Nanobody design against a Frankia canadensis Sel1 repeat protein

The target is a Sel1 repeat family protein from Frankia canadensis, possibly one domain of it. The site lies mostly on helices and mixes leucines and alanines with asparagines and aspartates.

Target sequence: MGDTDAMANLGLLLSTQWDPPDLAGARHWYERAADDGGHTGAMTNLGNLLADRWDPPDLPGARHWYERAAAVGDTDAMANLGLLLSTQWDPPDLAGARHWYERAAAVGDTDATANLGDRPRTT

Starting nanobody: DVQLVESGGGLVQAGGSLRVSCAASGRTFSIMAVGWFRQAPGKEREFVAAIKTIGGSTYYADSVKGRFTISRDSAKNTVYLQMNSLKPEDTAVYYCAAQRFGYGDGISLPGLYRYWGQGTQVTVSS

Predicted starting complex, target first:
């Protein structure tokens, strides 16, 4: 039970397999995975839970967790920051959103796969 | 608000090919991933393939790797699933789905997809 991957998976289980979802339980286990082990996927999923599924939304909390995941290169967190700042923040922070979208695109372009477009990435 | 419409389903003989399409409309800039799921009669819905809209990473279920290819035309807001070497076991209703937020894991989990199409039938005869 000290396995941070197991903690993150428990967060996913509680938020997706329960009816109704156990969002408080999911938050608890994502926080444990993020705090105890620096689990990047848990940080991103915790941000999503706070911004999109929490009532009322905890947008400052979501931003905090996305920023932590983005600091270690999580492209999903960068893109989610762009979405949060442009569509949920009041007033919108369009300059900040552009910054984070540009960061996500730049990291995505450096993921190594053969690509025939104007970008070096394919899968 | 995002709307997804699938097209291109039909009847095909085993070994044949088919391309299904998923056209997105509405607030499409806010979609972070598009996925295909399928459900055969008497079976649970299963993940087929997904593509992220930023970076273009693709993901496939083991059962379709090497036979199916997912791609995206961003100018048309359309995602394609090219299905080659089709088998009777591929017979199912194919659903397009989209994630609003990108997830660190869970690309194969239907519960993390916010938007869903109505489905298109693919039938593979032997």
């Amino acid at each position: 039970m000290g396995d941070t991957d197991a903690m993150a998976n428990l967060g996913l289980l509680l938020s997706t397999q329960w009816d109704p979802p156990d969002l408080a339980g999911a938050r608890h286990w994502y926080e444990r995975a993020a705090d105890d082990g620096g689990h990047t996927g848990a940080m991103t999923n915790l941000g999503n839970l706070l911004a999109d599924r929490w009532d009322p939304p905890d947008l400052p909390g979501a931003r905090h967790w996305y920023e932590r995941a983005a600091a270690v290169g999580d492209t999903d967190a960068m893109a989610n920051l762009g979405l949060l700042l442009s569509t949920q923040w009041d007033p919108p922070d369009l300059a900040g959103a552009r910054h984070w979208y540009e960061r996500a695109a730049a990291v995505g372009d450096t993921d190594a796969t053969a690509n025939l477009g104007d970008r070096p990435r394919t899968t | 608000d995002v709307q997804l419409v699938e097209s291109g389903g039909g009847l095909v003989q085993a070994g044949g090919s088919l391309r299904v399409s998923c056209a997105a409309s509405g607030r499409t800039f806010s979609i972070m991933a598009v996925g295909w799921f399928r459900q055969a009669p008497g079976k649970e819905r299963e993940f087929v393939a997904a593509i992220k809209t930023i970076g273009g990473s693709t993901y496939y279920a083991d059962s379709v790797k090497g036979r199916f290819t997912i791609s995206r035309d961003s100018a048309k807001n359309t995602v394609y699933l090219q299905m080659n070497s089709l088998k009777p076991e591929d017979t199912a209703v194919y659903y397009c789905a989209a994630q609003r937020f990108g997830y660190g894991d869970g690309i194969s989990l239907p519960g993390l997809y916010r938007y869903w199409g109505q489905g298109t039938q693919v039938t593979v005869s032997s």

All structures and outcomes here are model predictions, and none has been measured. Numbering is sequential along each chain, not by an antibody scheme. Residues belong to the nanobody unless marked as the target's. Each candidate is compared with the parent sequence, the best design so far.

The first candidate combines Gly55Asp in CDR2 with Gly102Tyr, Asp105Gly and Arg114Gly in CDR3. Gly55 and Asp105 only graze the target, the Gly102 backbone hydrogen-bonds to target Asn48 and Asn80, and Arg114 forms a salt bridge with target Asp52. Predicted affinity decreases sharply, and no reliable pose emerges. Removing the salt bridge may contribute.

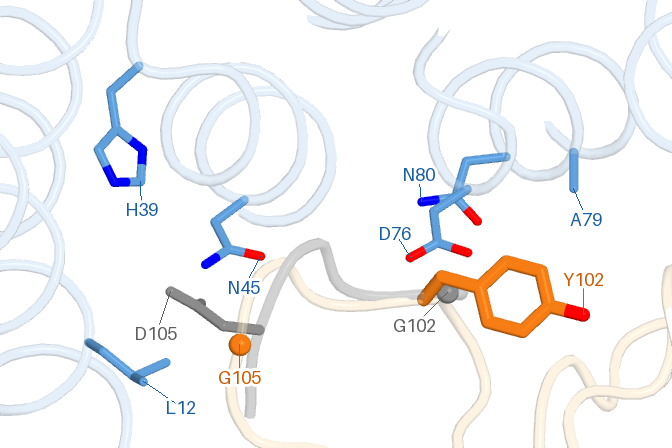
Gly102Tyr and Asp105Gly near target Asn45, Asp76 and Asn80, with old side chains gray, new ones orange and target residues blue. Dashes in these pictures mark polar contacts in a single prediction; the description keeps to bonds found in a majority of the models.

Next come Ser30Ile and Met32Leu in CDR1, with Gly102Leu and Gly106Leu. Ser30 grazes target Leu83, Met32 rests on target Ala79 and Leu83, Gly102 bonds through its backbone, and Gly106 has no lasting contact. The candidate is predicted to bind better and becomes the parent sequence. In a shifted pose, Ile30 meets target Leu83, Leu106 covers target Leu12, and Leu102 adds target Asp76; positions 32 and 102 keep their old contacts. Extra nonpolar burial probably helps.

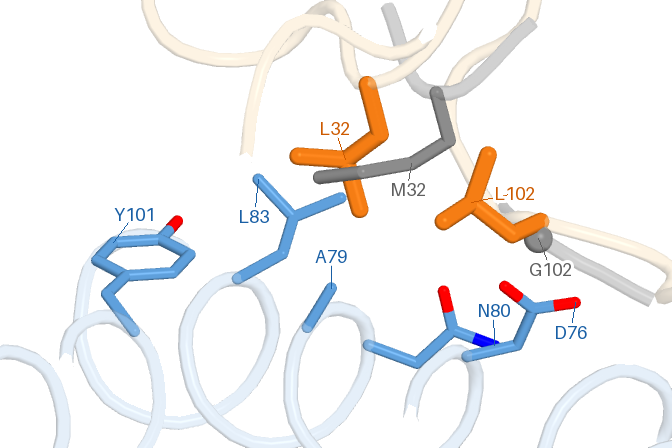
Gly102Leu and Met32Leu with target Asp76, Ala79, Asn80 and Leu83.

Val34Thr, Phe101Tyr and Leu109Ile follow. Val34 and Leu109 have no stable contact, while Phe101 lies against target Ala51, Asp52, Tyr66, Asn80 and Leu83. Predicted affinity increases, and all three carry forward. Tyr101 adds target Asn48 and Leu84 and hydrogen-bonds to target Gln88. Its hydroxyl is the likeliest cause, since the other new residues make little or no contact.

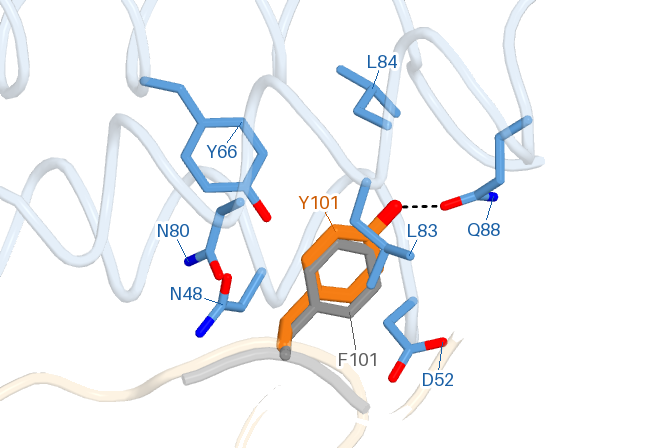
Phe101Tyr among target Asn48, Tyr66, Leu84 and Gln88.

Ile30Met, Tyr101Met and Tyr103His alter that ring and the residues resting on target Leu83 and Asn48, respectively Ile30 and Tyr103. This candidate comes out far behind in the prediction. Met30 moves to target Thr87 and His103 hydrogen-bonds to target Asn48, but Met101 loses much of the pocket, including target Gln88. A flexible chain probably replaces the ring poorly.

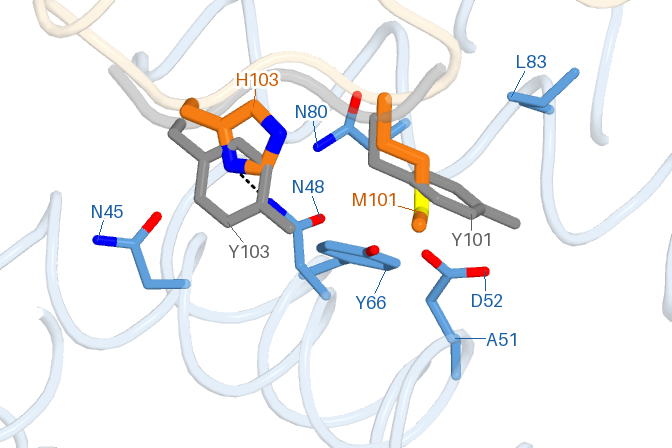
Tyr101Met and Tyr103His near target Asn48, Asp52 and Tyr66.

Another candidate carries Ile30Arg, Arg100Asn and Leu102Tyr. Ile30 touches target Leu83, Arg100 pairs with target Asp52, and Leu102 leans on target Asp76. Predicted affinity is much lower. Tyr102 keeps its backbone bonds and gains contacts, but Arg30 scarcely reaches target Leu83, and the short, neutral Asn100 cannot form the salt bridge. Those losses may outweigh the gain.

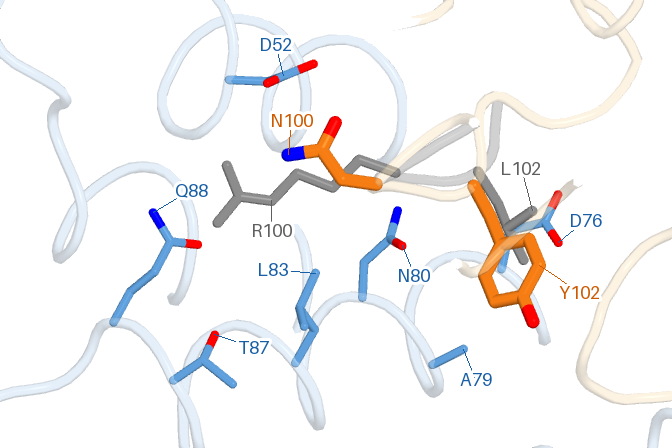
Leu102Tyr and Arg100Asn near target Asp52, Asp76 and Asn80.

Phe29Ser, Ile30Arg and Leu32Phe rework CDR1, where Phe29 touches target Thr87, Ile30 target Leu83, and Leu32 target Ala79 and Leu83. The set is predicted to impair binding greatly. Ser29 loses contact, Arg30 moves to target Thr87, and Phe32 retains only target Leu83. The pose shifts, loosening Ile54 and bringing Arg114 near the like-charged target Arg53, which suggests a disturbed hydrophobic fit.

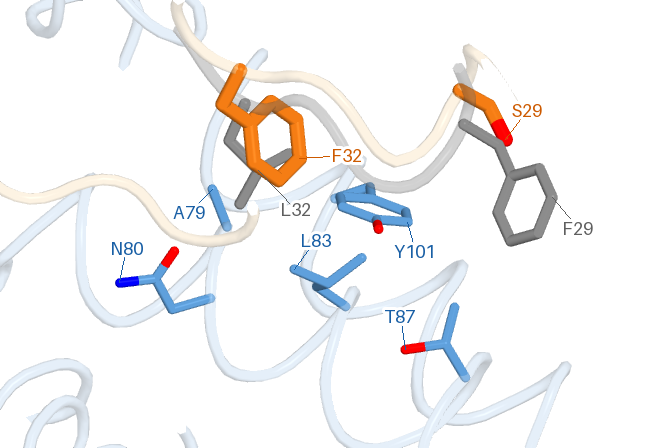
Leu32Phe and Phe29Ser beside target Ala79, Leu83 and Thr87.

Lys52Ala, Gly56Ala, Arg100Leu and Gly104Glu arrive together. Lys52 and Arg100 form salt bridges with target Asp76 and Asp52, the Gly104 backbone bonds to target Asp76, and Gly56 has no steady partner. The candidate is predicted to bind far worse and finds no dependable pose. Removing two positive charges and adding a negative one probably suits this acidic site badly.

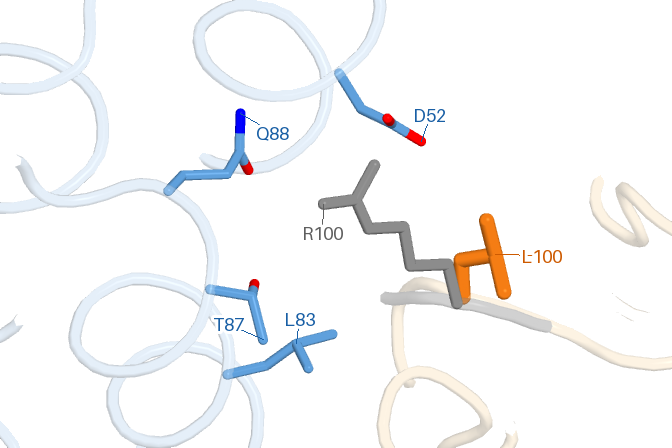
Arg100Leu, overlaid on the parent's pose, near target Asp52 and Gln88.

Gly56Arg and Thr58His change CDR2 residues without stable contacts, while Tyr103Asp replaces the ring on target Asn48. Predicted affinity falls steeply, again with an uncertain pose. A carboxylate near target Asp76 could be unfavorable, but no contacts are available to confirm this.

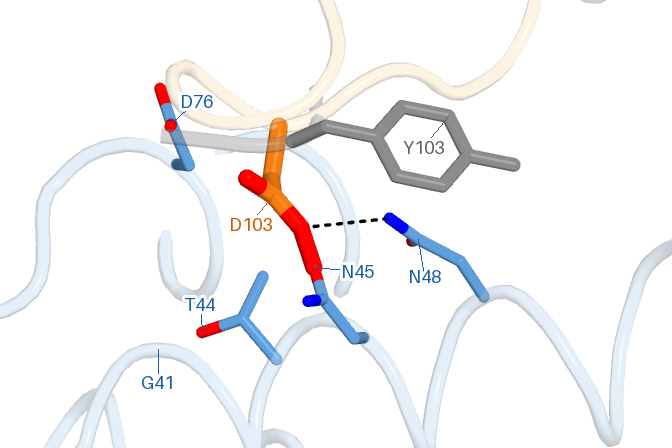
Tyr103Asp near target Asn45, Asn48 and Asp76.

Ile30Thr, Thr53Asp and Gly104Asp affect the contact with target Leu83, a noncontacting position, and the backbone bond to target Asp76, respectively. Predicted affinity is essentially unchanged, and the parent sequence stays. Thr30 makes only light contact. Asp104 touches target Gly41 and bonds through its backbone to target Asn45, perhaps offsetting repulsion from target Asp74 and Asp76.

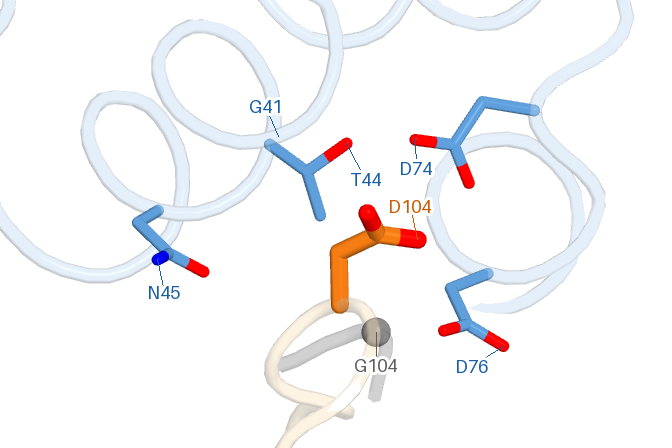
Gly104Asp among target Gly41, Asn45, Asp74 and Asp76.

The next changes are Phe29Ile, Gly56Leu and Arg100Asn. Phe29 rests on target Thr87, Gly56 is free, and Arg100 reaches target Asp52 and Gln88. In the prediction, this candidate finishes well behind. Neither Ile29 nor Leu56 holds a contact, and Asn100 merely brushes target Leu83. The missing ring and salt bridge are both plausible causes.

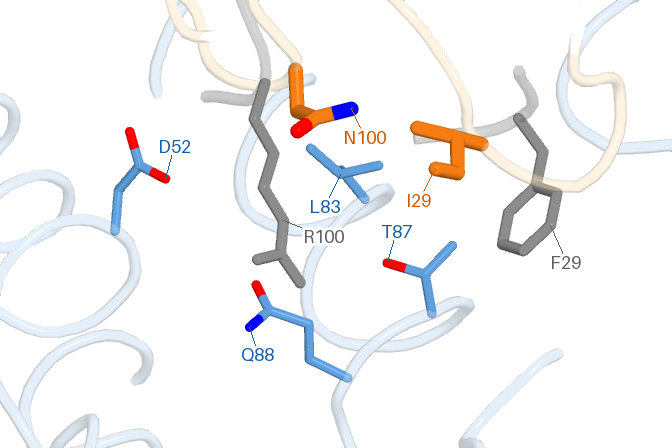
Arg100Asn and Phe29Ile near target Asp52, Leu83 and Thr87.

Ile54Asp comes with Thr58Asp and Gly104Thr. Ile54 nestles against target Ala79, Tyr101, Ala104 and Ala105, Thr58 has no partner, and Gly104 bonds to target Asp76. Predicted affinity decreases. Thr104 still hydrogen-bonds to that aspartate, but neither new aspartate holds a contact. Charge at position 54 likely suits the nonpolar patch poorly.

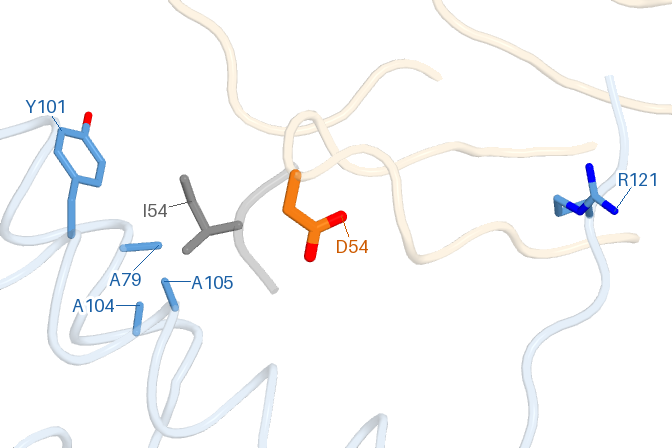
Ile54Asp beside target Ala79, Tyr101, Ala104 and Ala105.

Gly55Lys, Pro110Glu and Gly111Ala alter peripheral positions. Gly55 skims target Ala105, Gly108 and Asp109, and the other two have no steady contact. This candidate comes out ahead in the prediction and becomes the parent sequence. Lys55 lies against target Gly108 and Ala111 against target Thr16, while Glu110 stays free. Added contact at the rim may explain the gain.

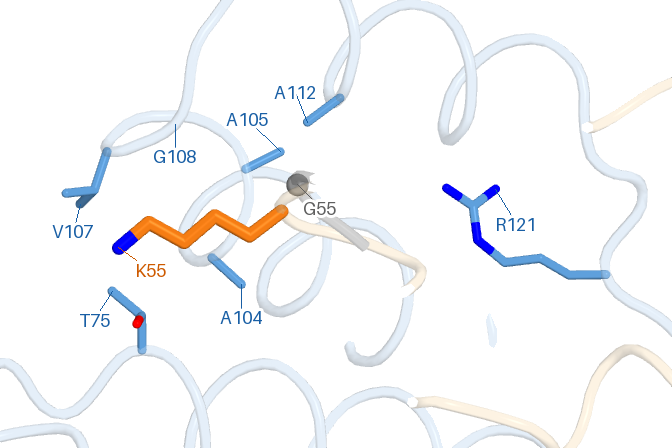
Gly55Lys near target Ala105, Val107 and Gly108.

Lys52Leu, Gly104Leu and Leu106Ile replace both polar partners of target Asp76 and the residue covering target Leu12. The candidate is predicted to bind much worse. Ile106 keeps its contact, but target Asp76 loses its salt bridge and backbone bond and faces leucines instead. Leaving that charge unpaired is probably costly.

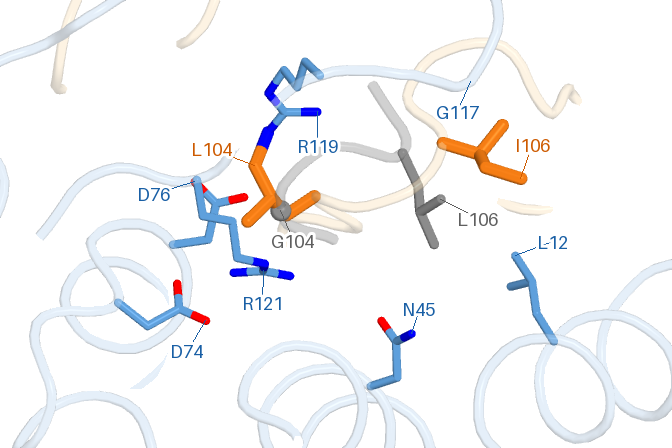
Gly104Leu and Leu106Ile near target Leu12, Asn45 and Asp76.

Leu102Ala, Tyr103Leu and Ala111Ser change residues touching target Asp76, Asn48 and Thr16, respectively. Predicted affinity is far lower. Ala102 preserves its contacts, but Leu103 and Ser111 make only faint ones. Arg100 also loses its salt bridge and Tyr101 part of its pocket, suggesting that these neighbors help position the loop.

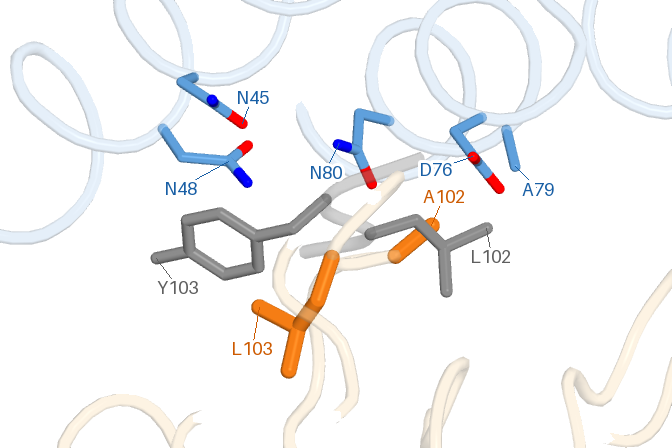
Leu102Ala and Tyr103Leu with target Asn48, Asp76 and Asn80.

Tyr101Leu, Leu102Tyr, Leu106Val and Ile109Val also reshape CDR3. Tyr101 fills its pocket, Leu102 touches target Asp76, Leu106 covers target Leu12, and Ile109 grazes it. Together they are predicted to impair binding severely. Tyr102 and Val106 keep their contacts and Val109 remains marginal, but Leu101 loses target Ala51, Tyr66, Leu84 and Gln88. As with methionine, the missing ring is the likely problem.

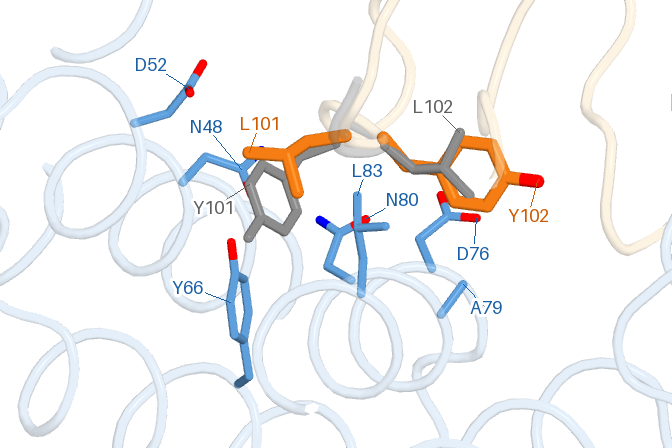
Tyr101Leu and Leu102Tyr among target Asn48, Tyr66, Asp76 and Asn80.

The best design carries Ser30Ile, Met32Leu, Val34Thr, Gly55Lys, Phe101Tyr, Gly102Leu, Gly106Leu, Leu109Ile, Pro110Glu and Gly111Ala. It is predicted to bind far better than the start, with a confidently modelled interface.

Final nanobody: DVQLVESGGGLVQAGGSLRVSCAASGRTFIILATGWFRQAPGKEREFVAAIKTIKGSTYYADSVKGRFTISRDSAKNTVYLQMNSLKPEDTAVYYCAAQRYLYGDLISIEALYRYWGQGTQVTVSS

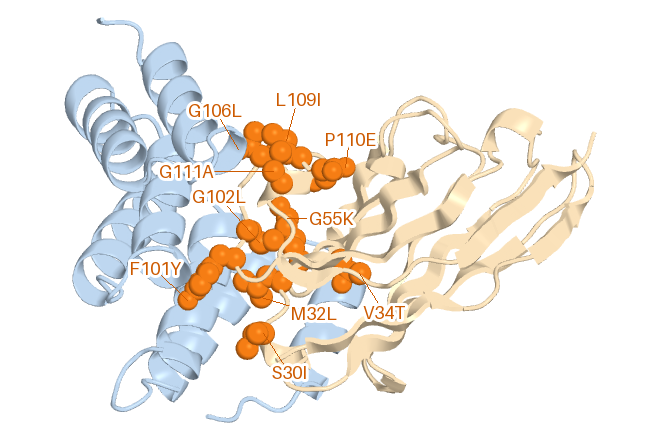
The final complex, with the target pale blue, the nanobody pale orange and changed side chains as orange spheres.

Because changes always come in groups, each position's role is inferred. The predictions favor tyrosine at 101, filling the pocket by target Tyr66 and bonding to target Gln88, alongside Leu102, whose backbone engages target Asn48 and Asn80, and an aromatic Tyr103. They favor positive side chains at 52, facing target Asp76, and at 100 and 114, facing target Asp52. Around this core they favor nonpolar contacts: Phe29, Ile30 and Leu32 over target Thr87, Leu83 and Ala79, Ile54 by target Tyr101 and Ala105, and Leu106 and Leu112 on target Leu12, with Lys55 and Ala111 at the rim.

The predictions argue against removing the salt bridges or the rings at 29, 101 and 103, and against arginine at 30, aspartate at 54 or tyrosine at 102. Glycine is the safest choice at 104, although one candidate tolerates aspartate there.